The target is a ferredoxin family protein from the Terrabacteria group.

Target sequence: MSKEHGAEPKKRPDAVGEAAQADKAPPVSIKAEWCKACGICVEFCPLKVFDTDEESRPVIARPEACSLCRICEQLCPDFAIRVRRDKEREPDK

Starting nanobody, numbered sequentially along the chain: QVQLQESGGGLVQAGGSLRLSCAASGITSNDNYWAWYRQTPGKQRERIAIINDKGHTLYVDSVKGRFTISRDDAKNTMYLQMNSLIPEDTAVYYCNLDLIEGHELYEFWGRGTQVTVSS

This is the structural model for those sequences.
Amino acid sequence: MSKEHGAEPKKRPDAVGEAAQADKAPPVSIKAEWCKACGICVEFCPLKVFDTDEESRPVIARPEACSLCRICEQLCPDFAIRVRRDKEREPDK
Amino acid sequence: QVQLQESGGGLVQAGGSLRLSCAASGITSNDNYWAWYRQTPGKQRERIAIINDKGHTLYVDSVKGRFTISRDDAKNTMYLQMNSLIPEDTAVYYCNLDLIEGHELYEFWGRGTQVTVSS
């Protein structure tokens, strides 16, 4: 059990402005066949990565803005969203 | 320095209500997301409610219809109204804040407040 809760605030390990742009793998992907167009990922992305199309489905409009925070992945009720894991890249200092 | 302070926890009988508050000090904008998490012994902490910078809310199924998250930006405070409490709601409840500055998110946590629901 950790005794040091309440430590100094830390930048989320995935909040990196430039890292999301450089790699071949996209920072977020959507399995369209699973998506029910609920709008949650668009509405709750803090960095506005998604827009909606004419069928109300998410479009990855600004992949370079993604911080890899995983909020969209965690909130998607249909498990249609995957956020890239950067464990192979040194995640924290 | 941003600090979060929860209040409002305690012991309550099943069917009862509690209102949790989380006050933030040291923040300078409303560009933030708030969430409530809870944790029972032996389990991972789970997010049960989230409210974005526009006031839109989302809940996990187990609390939907019974709990209401809200925010008062003038007071830098988030609330959780908890109605129709059941013993399974017994947990430590944690305040979480994600502050947006530029293109980065900064994560803050409260120390947690115990809620105990007796049958």
């Amino acid at each position: 059990m950790s005794k040091e809760h309440g430590a100094e605030p830390k930048k989320r390990p995935d909040a990196v402005g430039e890292a999301a742009q450089a790699d071949k793998a996209p920072p977020v992907s959507i399995k369209a066949e699973w998506c029910k167009a609920c709008g949650i990922c668009v509405e709750f992305c803090p960095l506005k990565v998604f827009d909606t199309d004419e069928e109300s489905r998410p479009v990855i409009a600004r992949p370079e803005a993604c911080s890899l925070c995983r909020i969209c992945e965690q909130l998607c009720p249909d498990f249609a969203i995957r956020v890239r894991r950067d464990k192979e890249r040194e995640p924290d200092k | 320095q941003v600090q979060l302070q929860e209040s409002g926890g305690g012991l309550v009988q099943a069917g009862g209500s509690l209102r949790l508050s989380c006050a933030a000090s040291g923040i300078t904008s409303n560009d933030n997301y708030w969430a409530w998490y809870r944790q029972t012994p032996g389990k991972q902490r789970e997010r049960i409610a989230i409210i974005n910078d526009k006031g839109h809310t989302l809940y996990v199924d187990s609390v939907k219809g019974r709990f209401t998250i809200s925010r008062d930006d003038a007071k830098n405070t988030m609330y959780l109204q908890m109605n129709s409490l059941i013993p399974e709601d017994t947990a430590v409840y944690y305040c979480n804040l994600d502050l947006i500055e530029g293109h980065e998110l900064y994560e803050f946590w409260g120390r947690g407040t115990q809620v105990t629901v007796s049958s």

All structures and binding outcomes here are computed, not measured.

## Round 1

The starting nanobody is our first reference. What follows from p.Ile50Phe, p.Leu105Gln and p.Phe108Trp? Ile50 touches target Phe44 and Leu75, and Phe108 touches target Pro9. Leu105 contacts target Arg12, Pro46 and Cys69, pairing backbones with Arg12.

Prediction: Binding is reduced, and no reliable pose emerges. Polar glutamine may suit Leu105's largely nonpolar surroundings poorly.

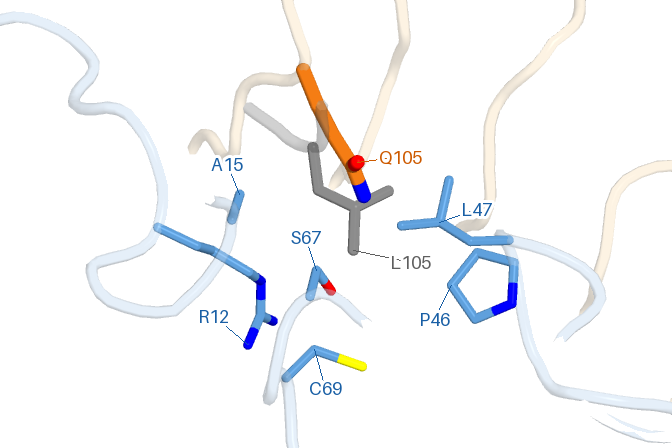
p.Leu105Gln on the earlier pose, near target Arg12, Pro46 and Cys69 (old side chain gray, new orange, target blue). These views use one predicted model apiece and draw its polar contacts as dashes; only those that persist from model to model count as bonds in the text.

## Round 2

How do p.Tyr33Trp, p.Asp53Ile and p.Glu104Arg fare? Tyr33 lies against target Phe44 and Pro46 and hydrogen-bonds to the Phe44 and Cys45 backbone. Asp53 grazes target Lys48, and Glu104 salt-bridges target Lys11.

Prediction: Binding is reduced, with the pose uncertain. Tryptophan may crowd the site, or losing acids beside lysines may hurt.

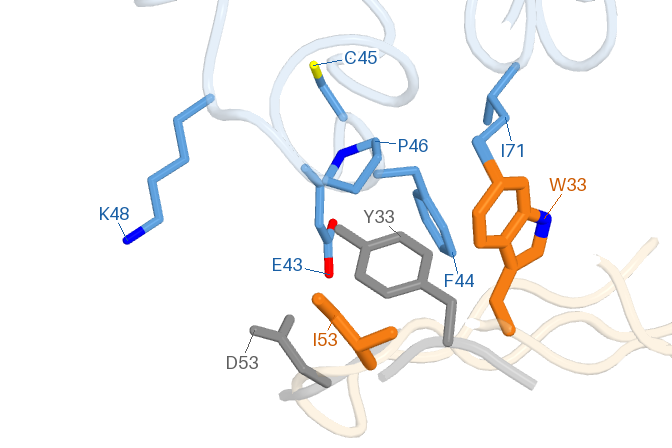
p.Tyr33Trp and p.Asp53Ile with target Phe44, Pro46 and Lys48.

## Round 3

What about p.Ile50Phe with p.Thr57Arg? Ile50 rests on target Phe44 and Leu75, while Thr57 only brushes Phe44.

Prediction: Binding is essentially unchanged, so the reference stays. Phe50 adds target Ile71, Arg57 remains peripheral, and nanobody Tyr33 and Asp53 engage target Lys48. Phenylalanine seems tolerable here, which suggests that round 1's other swaps caused that loss.

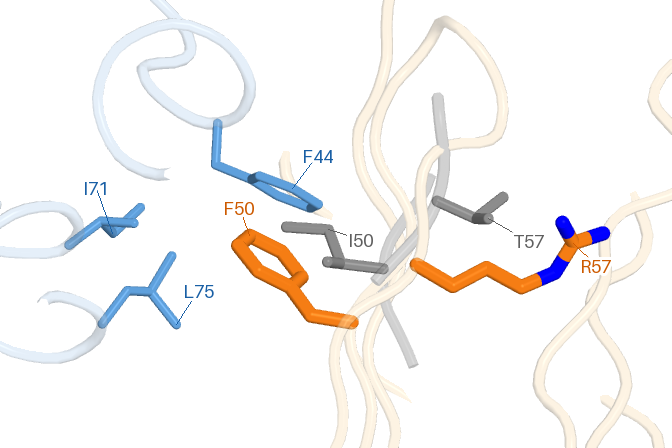
p.Ile50Phe and p.Thr57Arg with target Phe44, Ile71 and Leu75.

## Round 4

Both Tyr33 and Ile50 press against target Phe44. What happens with p.Tyr33Lys and p.Ile50Leu?

Prediction: The pair reduces binding and leaves no dependable pose. Replacing a ring with a charge on this nonpolar surface is a plausible cause.

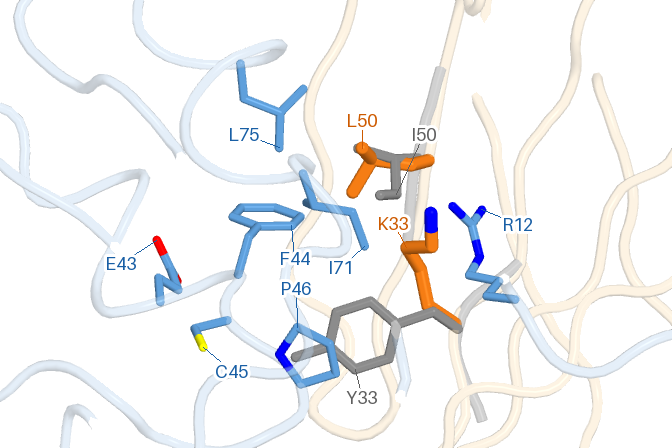
p.Tyr33Lys and p.Ile50Leu on the earlier pose, near target Phe44, Pro46 and Leu75.

## Round 5

Ile100 touches target Pro46, while Glu107 salt-bridges target Arg12 and pairs backbones with Lys10. What do p.Ile100Leu and p.Glu107Gln do?

Prediction: Binding is reduced, and the placement is unclear. Glutamine cannot keep the salt bridge, and leucine's different branching may fit less well.

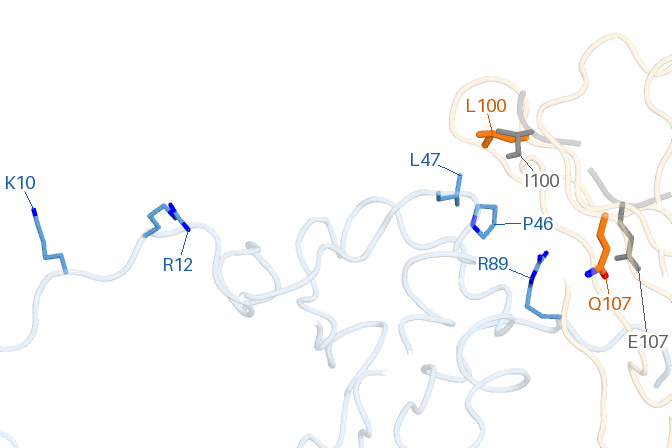
p.Ile100Leu and p.Glu107Gln with target Lys10, Arg12 and Pro46.

## Round 6

Tyr33 meets target Phe44 and Pro46, Leu58 covers target Ile40, Phe44 and Leu75, and Phe108 meets target Pro9. Where do p.Tyr33Asn, p.Leu58Pro and p.Phe108Leu lead?

Prediction: They reduce binding, without a trustworthy pose. All three shrink side chains that make contacts, and proline may also distort its strand.

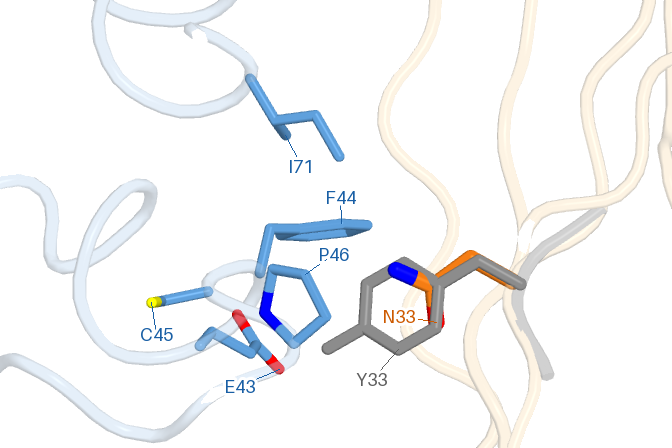
p.Tyr33Asn on the earlier pose, near target Phe44, Cys45 and Pro46.

## Round 7

Asn52 hydrogen-bonds to target Glu43's backbone and touches Phe44, Asp98 salt-bridges target Arg12, and Leu105 contacts target Arg12, Pro46 and Cys69. What comes of p.Asn52Gly, p.Asp98Gly and p.Leu105Asn?

Prediction: Binding is reduced, and the model cannot settle on a pose. As in round 1, position 105 turns polar; the glycines may also loosen the loops.

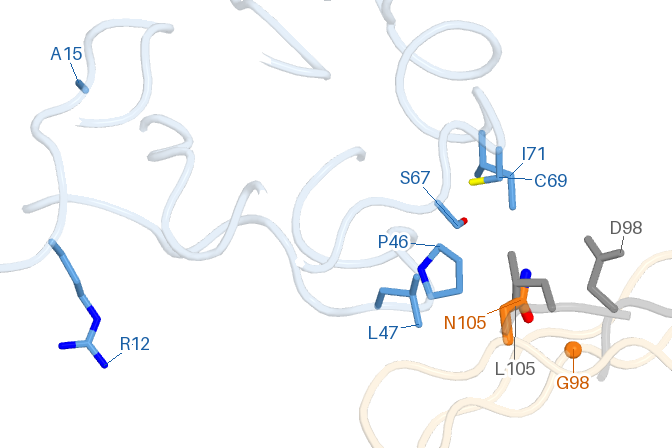
p.Leu105Asn and p.Asp98Gly with target Arg12, Pro46 and Cys69.

## Round 8

Asp31 has no lasting contact, His56 hydrogen-bonds to target Glu43 and touches Phe44, and Asp98 pairs with target Arg12. What is the effect of p.Asp31Glu, p.His56Arg and p.Asp98Val?

Prediction: Binding is greatly improved, and this becomes the reference. In a shifted pose, Arg56 salt-bridges target Glu43 while still touching Phe44; Glu31 and Val98 make no stable contact. The new charge pair may help, though no swap is tested alone, and the Arg12 bridge appears dispensable.

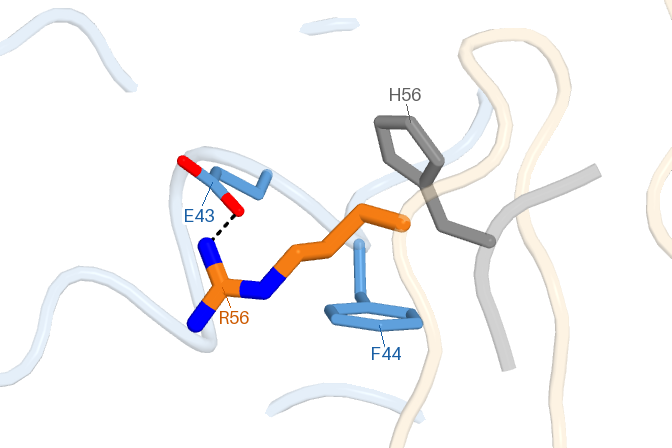
p.His56Arg with target Glu43 and Phe44.

## Round 9

Tyr33 still meets target Phe44 and Pro46, Lys54 has no regular partner, and His103 grazes target Leu47. How about p.Tyr33Ile, p.Lys54Arg and p.His103Tyr?

Prediction: Binding is reduced. The pose moves, Ile33 keeps only target Pro46, and Tyr103 stays marginal. Arg54 hydrogen-bonds to target Glu43's backbone but nears the similarly charged Lys48. Repulsion or the missing ring could be responsible.

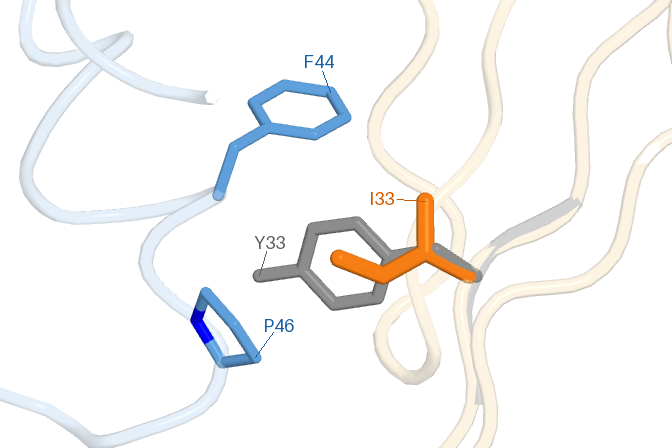
p.Tyr33Ile with target Phe44 and Pro46, the old binder laid onto the new pose.

## Round 10

In CDR3, Ile100 touches target Pro46, and Leu105 now touches target Pro46, Leu47 and Cys69. What results from p.Ile100Tyr and p.Leu105Met?

Prediction: Binding is sharply reduced. Tyr100 reaches target Pro46 and Cys69, but Met105 only skims Cys69. As the pose changes, nanobody Tyr33 trades target Phe44 and Pro46 for Ile71. The bulky new ring may displace its neighbors.

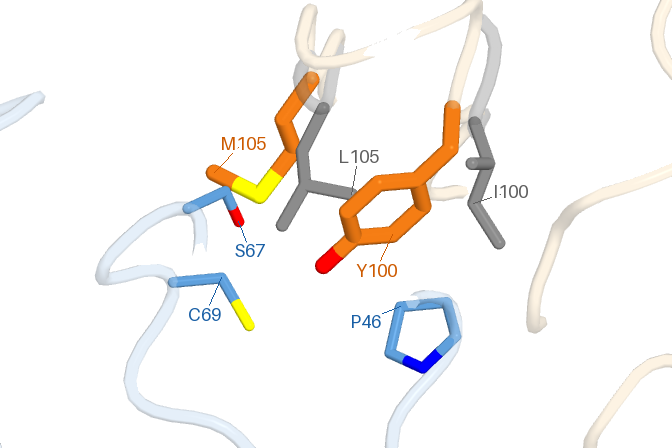
p.Leu105Met and p.Ile100Tyr with target Pro46, Ser67 and Cys69, the old binder laid onto the new pose.

## Round 11

Leu58 covers target Ile40, Phe44 and Leu75, whereas Glu107 now lacks a steady partner. What do p.Leu58Met and p.Glu107Phe bring?

Prediction: Binding stays about level, and neither swap is kept. Despite a pose shift, Met58 retains leucine's partners, probably because it is similarly long and nonpolar. Phe107 just brushes target Cys69.

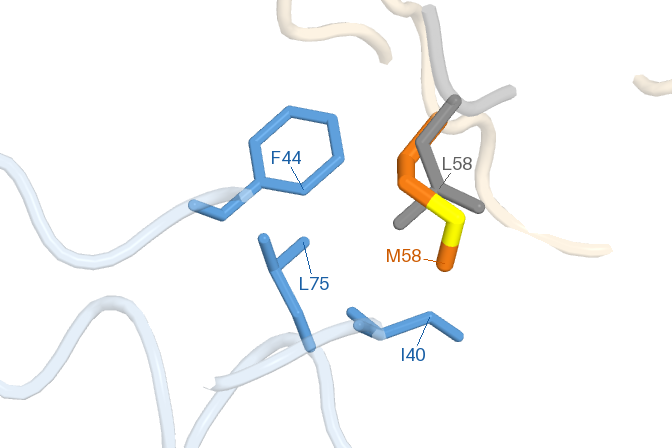
p.Leu58Met with target Ile40, Phe44 and Leu75.

## Round 12

Ile50 contacts target Phe44 and Leu75, Ile100 meets target Pro46, and His103 skims target Leu47. How do p.Ile50Phe, p.Ile100Leu and p.His103Leu combine?

Prediction: Binding is strongly reduced, with no credible pose. Leu100, shared with round 5, is a suspect, but no contacts are available to explain the loss.

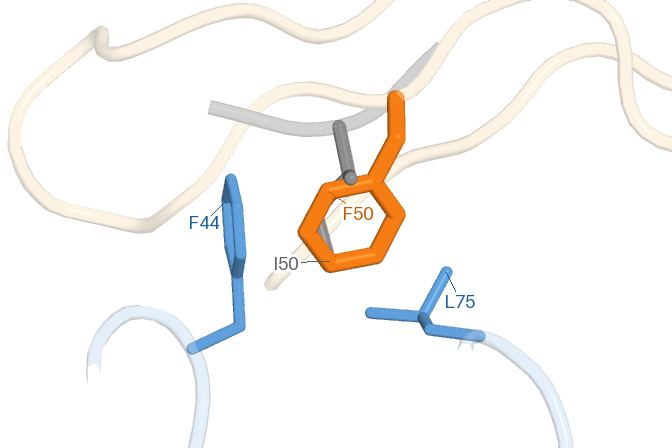
p.Ile50Phe with target Phe44 and Leu75.

## Round 13

Ile100 sits against target Pro46, and Glu104 now only grazes target Leu47. What follows from p.Ile100Ala and p.Glu104Arg?

Prediction: Binding is improved, and both swaps enter the reference. Ala100 touches target Pro46 and Leu47, while Arg104 remains peripheral. The pose shifts so that nanobody Tyr33 and Ile50 reach target Ile71, although Tyr33 leaves Phe44. A small residue at 100 may let the loop settle closer.

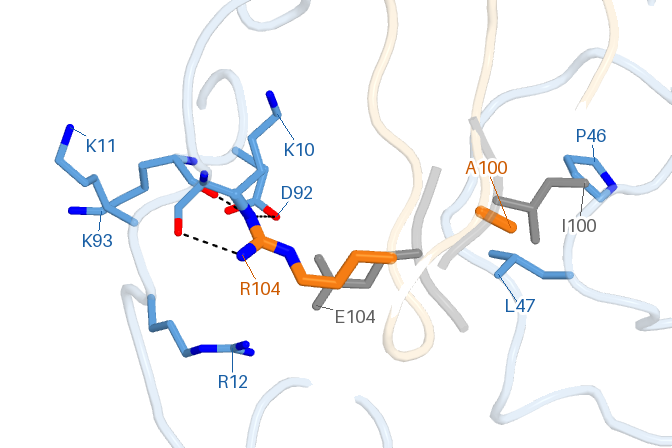
p.Ile100Ala and p.Glu104Arg with target Lys11, Pro46 and Leu47, the old binder laid onto the new pose.

## Round 14

Asn52 hydrogen-bonds to target Glu43's backbone and touches Phe44, while His103 brushes target Leu47. What happens with p.Asn52Ser and p.His103Gly?

Prediction: The pair improves binding and is carried forward. In an altered pose, Ser52 nestles against target Glu43 and Phe44 without the hydrogen bond, and Gly103 stays marginal. The contacts do not clearly explain the gain.

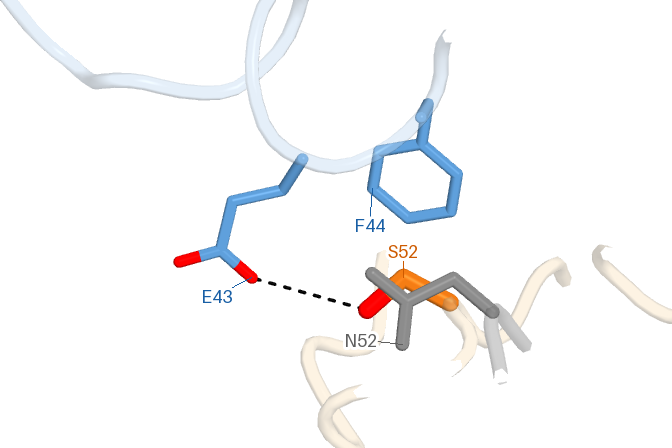
p.Asn52Ser with target Glu43 and Phe44.

## Round 15

Tyr33 now touches target Pro46 and Ile71. Arg56 lies against target Glu43 and Phe44 and hydrogen-bonds to Cys38's backbone. How do p.Tyr33Leu and p.Arg56Leu fare?

Prediction: Binding is reduced. Both leucines keep the packing, and Leu33 adds target Phe44, but the Cys38 bond disappears. Nanobody Glu31 and Ile50 also lose target Lys48 and Ile71, respectively. Nonpolar contact alone may not replace arginine's polar tip.

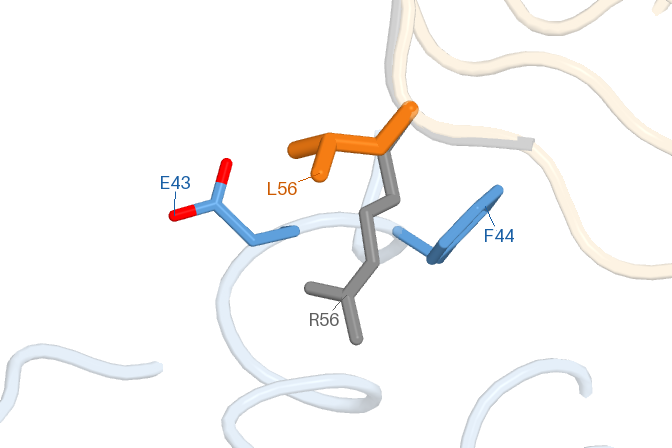
p.Arg56Leu with target Glu43 and Phe44, the old binder laid onto the new pose.

## Round 16

Tyr33 meets target Pro46 and Ile71, Leu58 spans target Ile40, Phe44 and Leu75, and Arg104 skims target Leu47. What comes of p.Tyr33Gly, p.Leu58Val and p.Arg104His?

Prediction: Binding is greatly reduced. Gly33 has no stable contact, Val58 misses target Leu75, and His104 stays peripheral. The shifted pose pulls nanobody Ala100 off target Pro46 and brings nanobody Asp53 near the similarly charged target Glu43. Lost nonpolar packing is the likely cause.

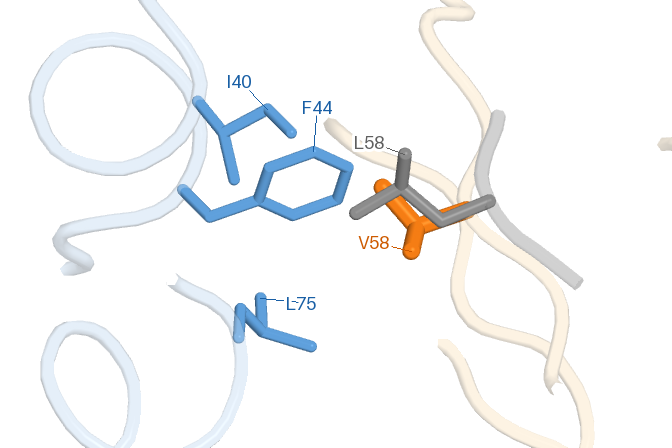
p.Leu58Val with target Ile40, Phe44 and Leu75.

## What the target wants

The best design comes from round 14, with a confidently modelled interface and predicted binding far better than the start. It carries p.Asp31Glu, p.Asn52Ser, p.His56Arg, p.Asp98Val, p.Ile100Ala, p.His103Gly and p.Glu104Arg.

Final sequence: QVQLQESGGGLVQAGGSLRLSCAASGITSNENYWAWYRQTPGKQRERIAIISDKGRTLYVDSVKGRFTISRDDAKNTMYLQMNSLIPEDTAVYYCNLVLAEGGRLYEFWGRGTQVTVSS

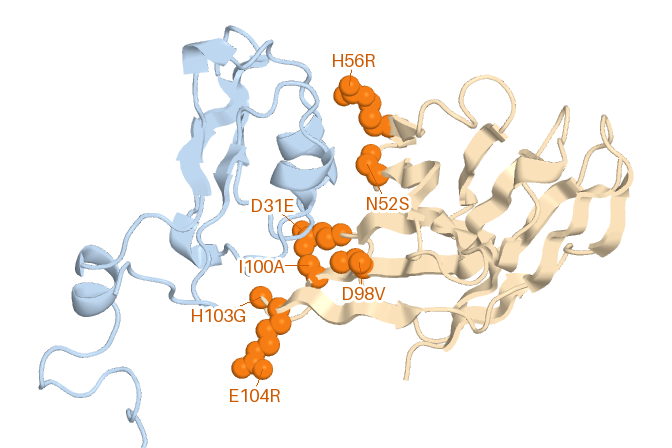
The final complex, with the target pale blue, the nanobody pale orange and changed side chains as orange spheres.

The predictions favor nonpolar cover for the target's helical Ile40, Phe44, Ile71 and Leu75, supplied by nanobody Ile50 and Leu58; phenylalanine at 50 and methionine at 58 can be tolerated. Around target Pro46, they favor tyrosine at nanobody position 33, a small residue at 100 and leucine at 105.

Beside target Glu43, they favor serine at 52 and arginine at 56, which also reaches the target's Cys38 backbone. Nanobody Asp53 pairs with target Lys48, and framework Arg47 hydrogen-bonds to target Gln74. The early salt bridges to target Lys11 and Arg12 appear unnecessary.

The predictions argue against replacing Tyr33 or Leu105, shortening Leu58, or putting leucine or tyrosine at 100. Because swaps always come in groups, each of these preferences is an inference.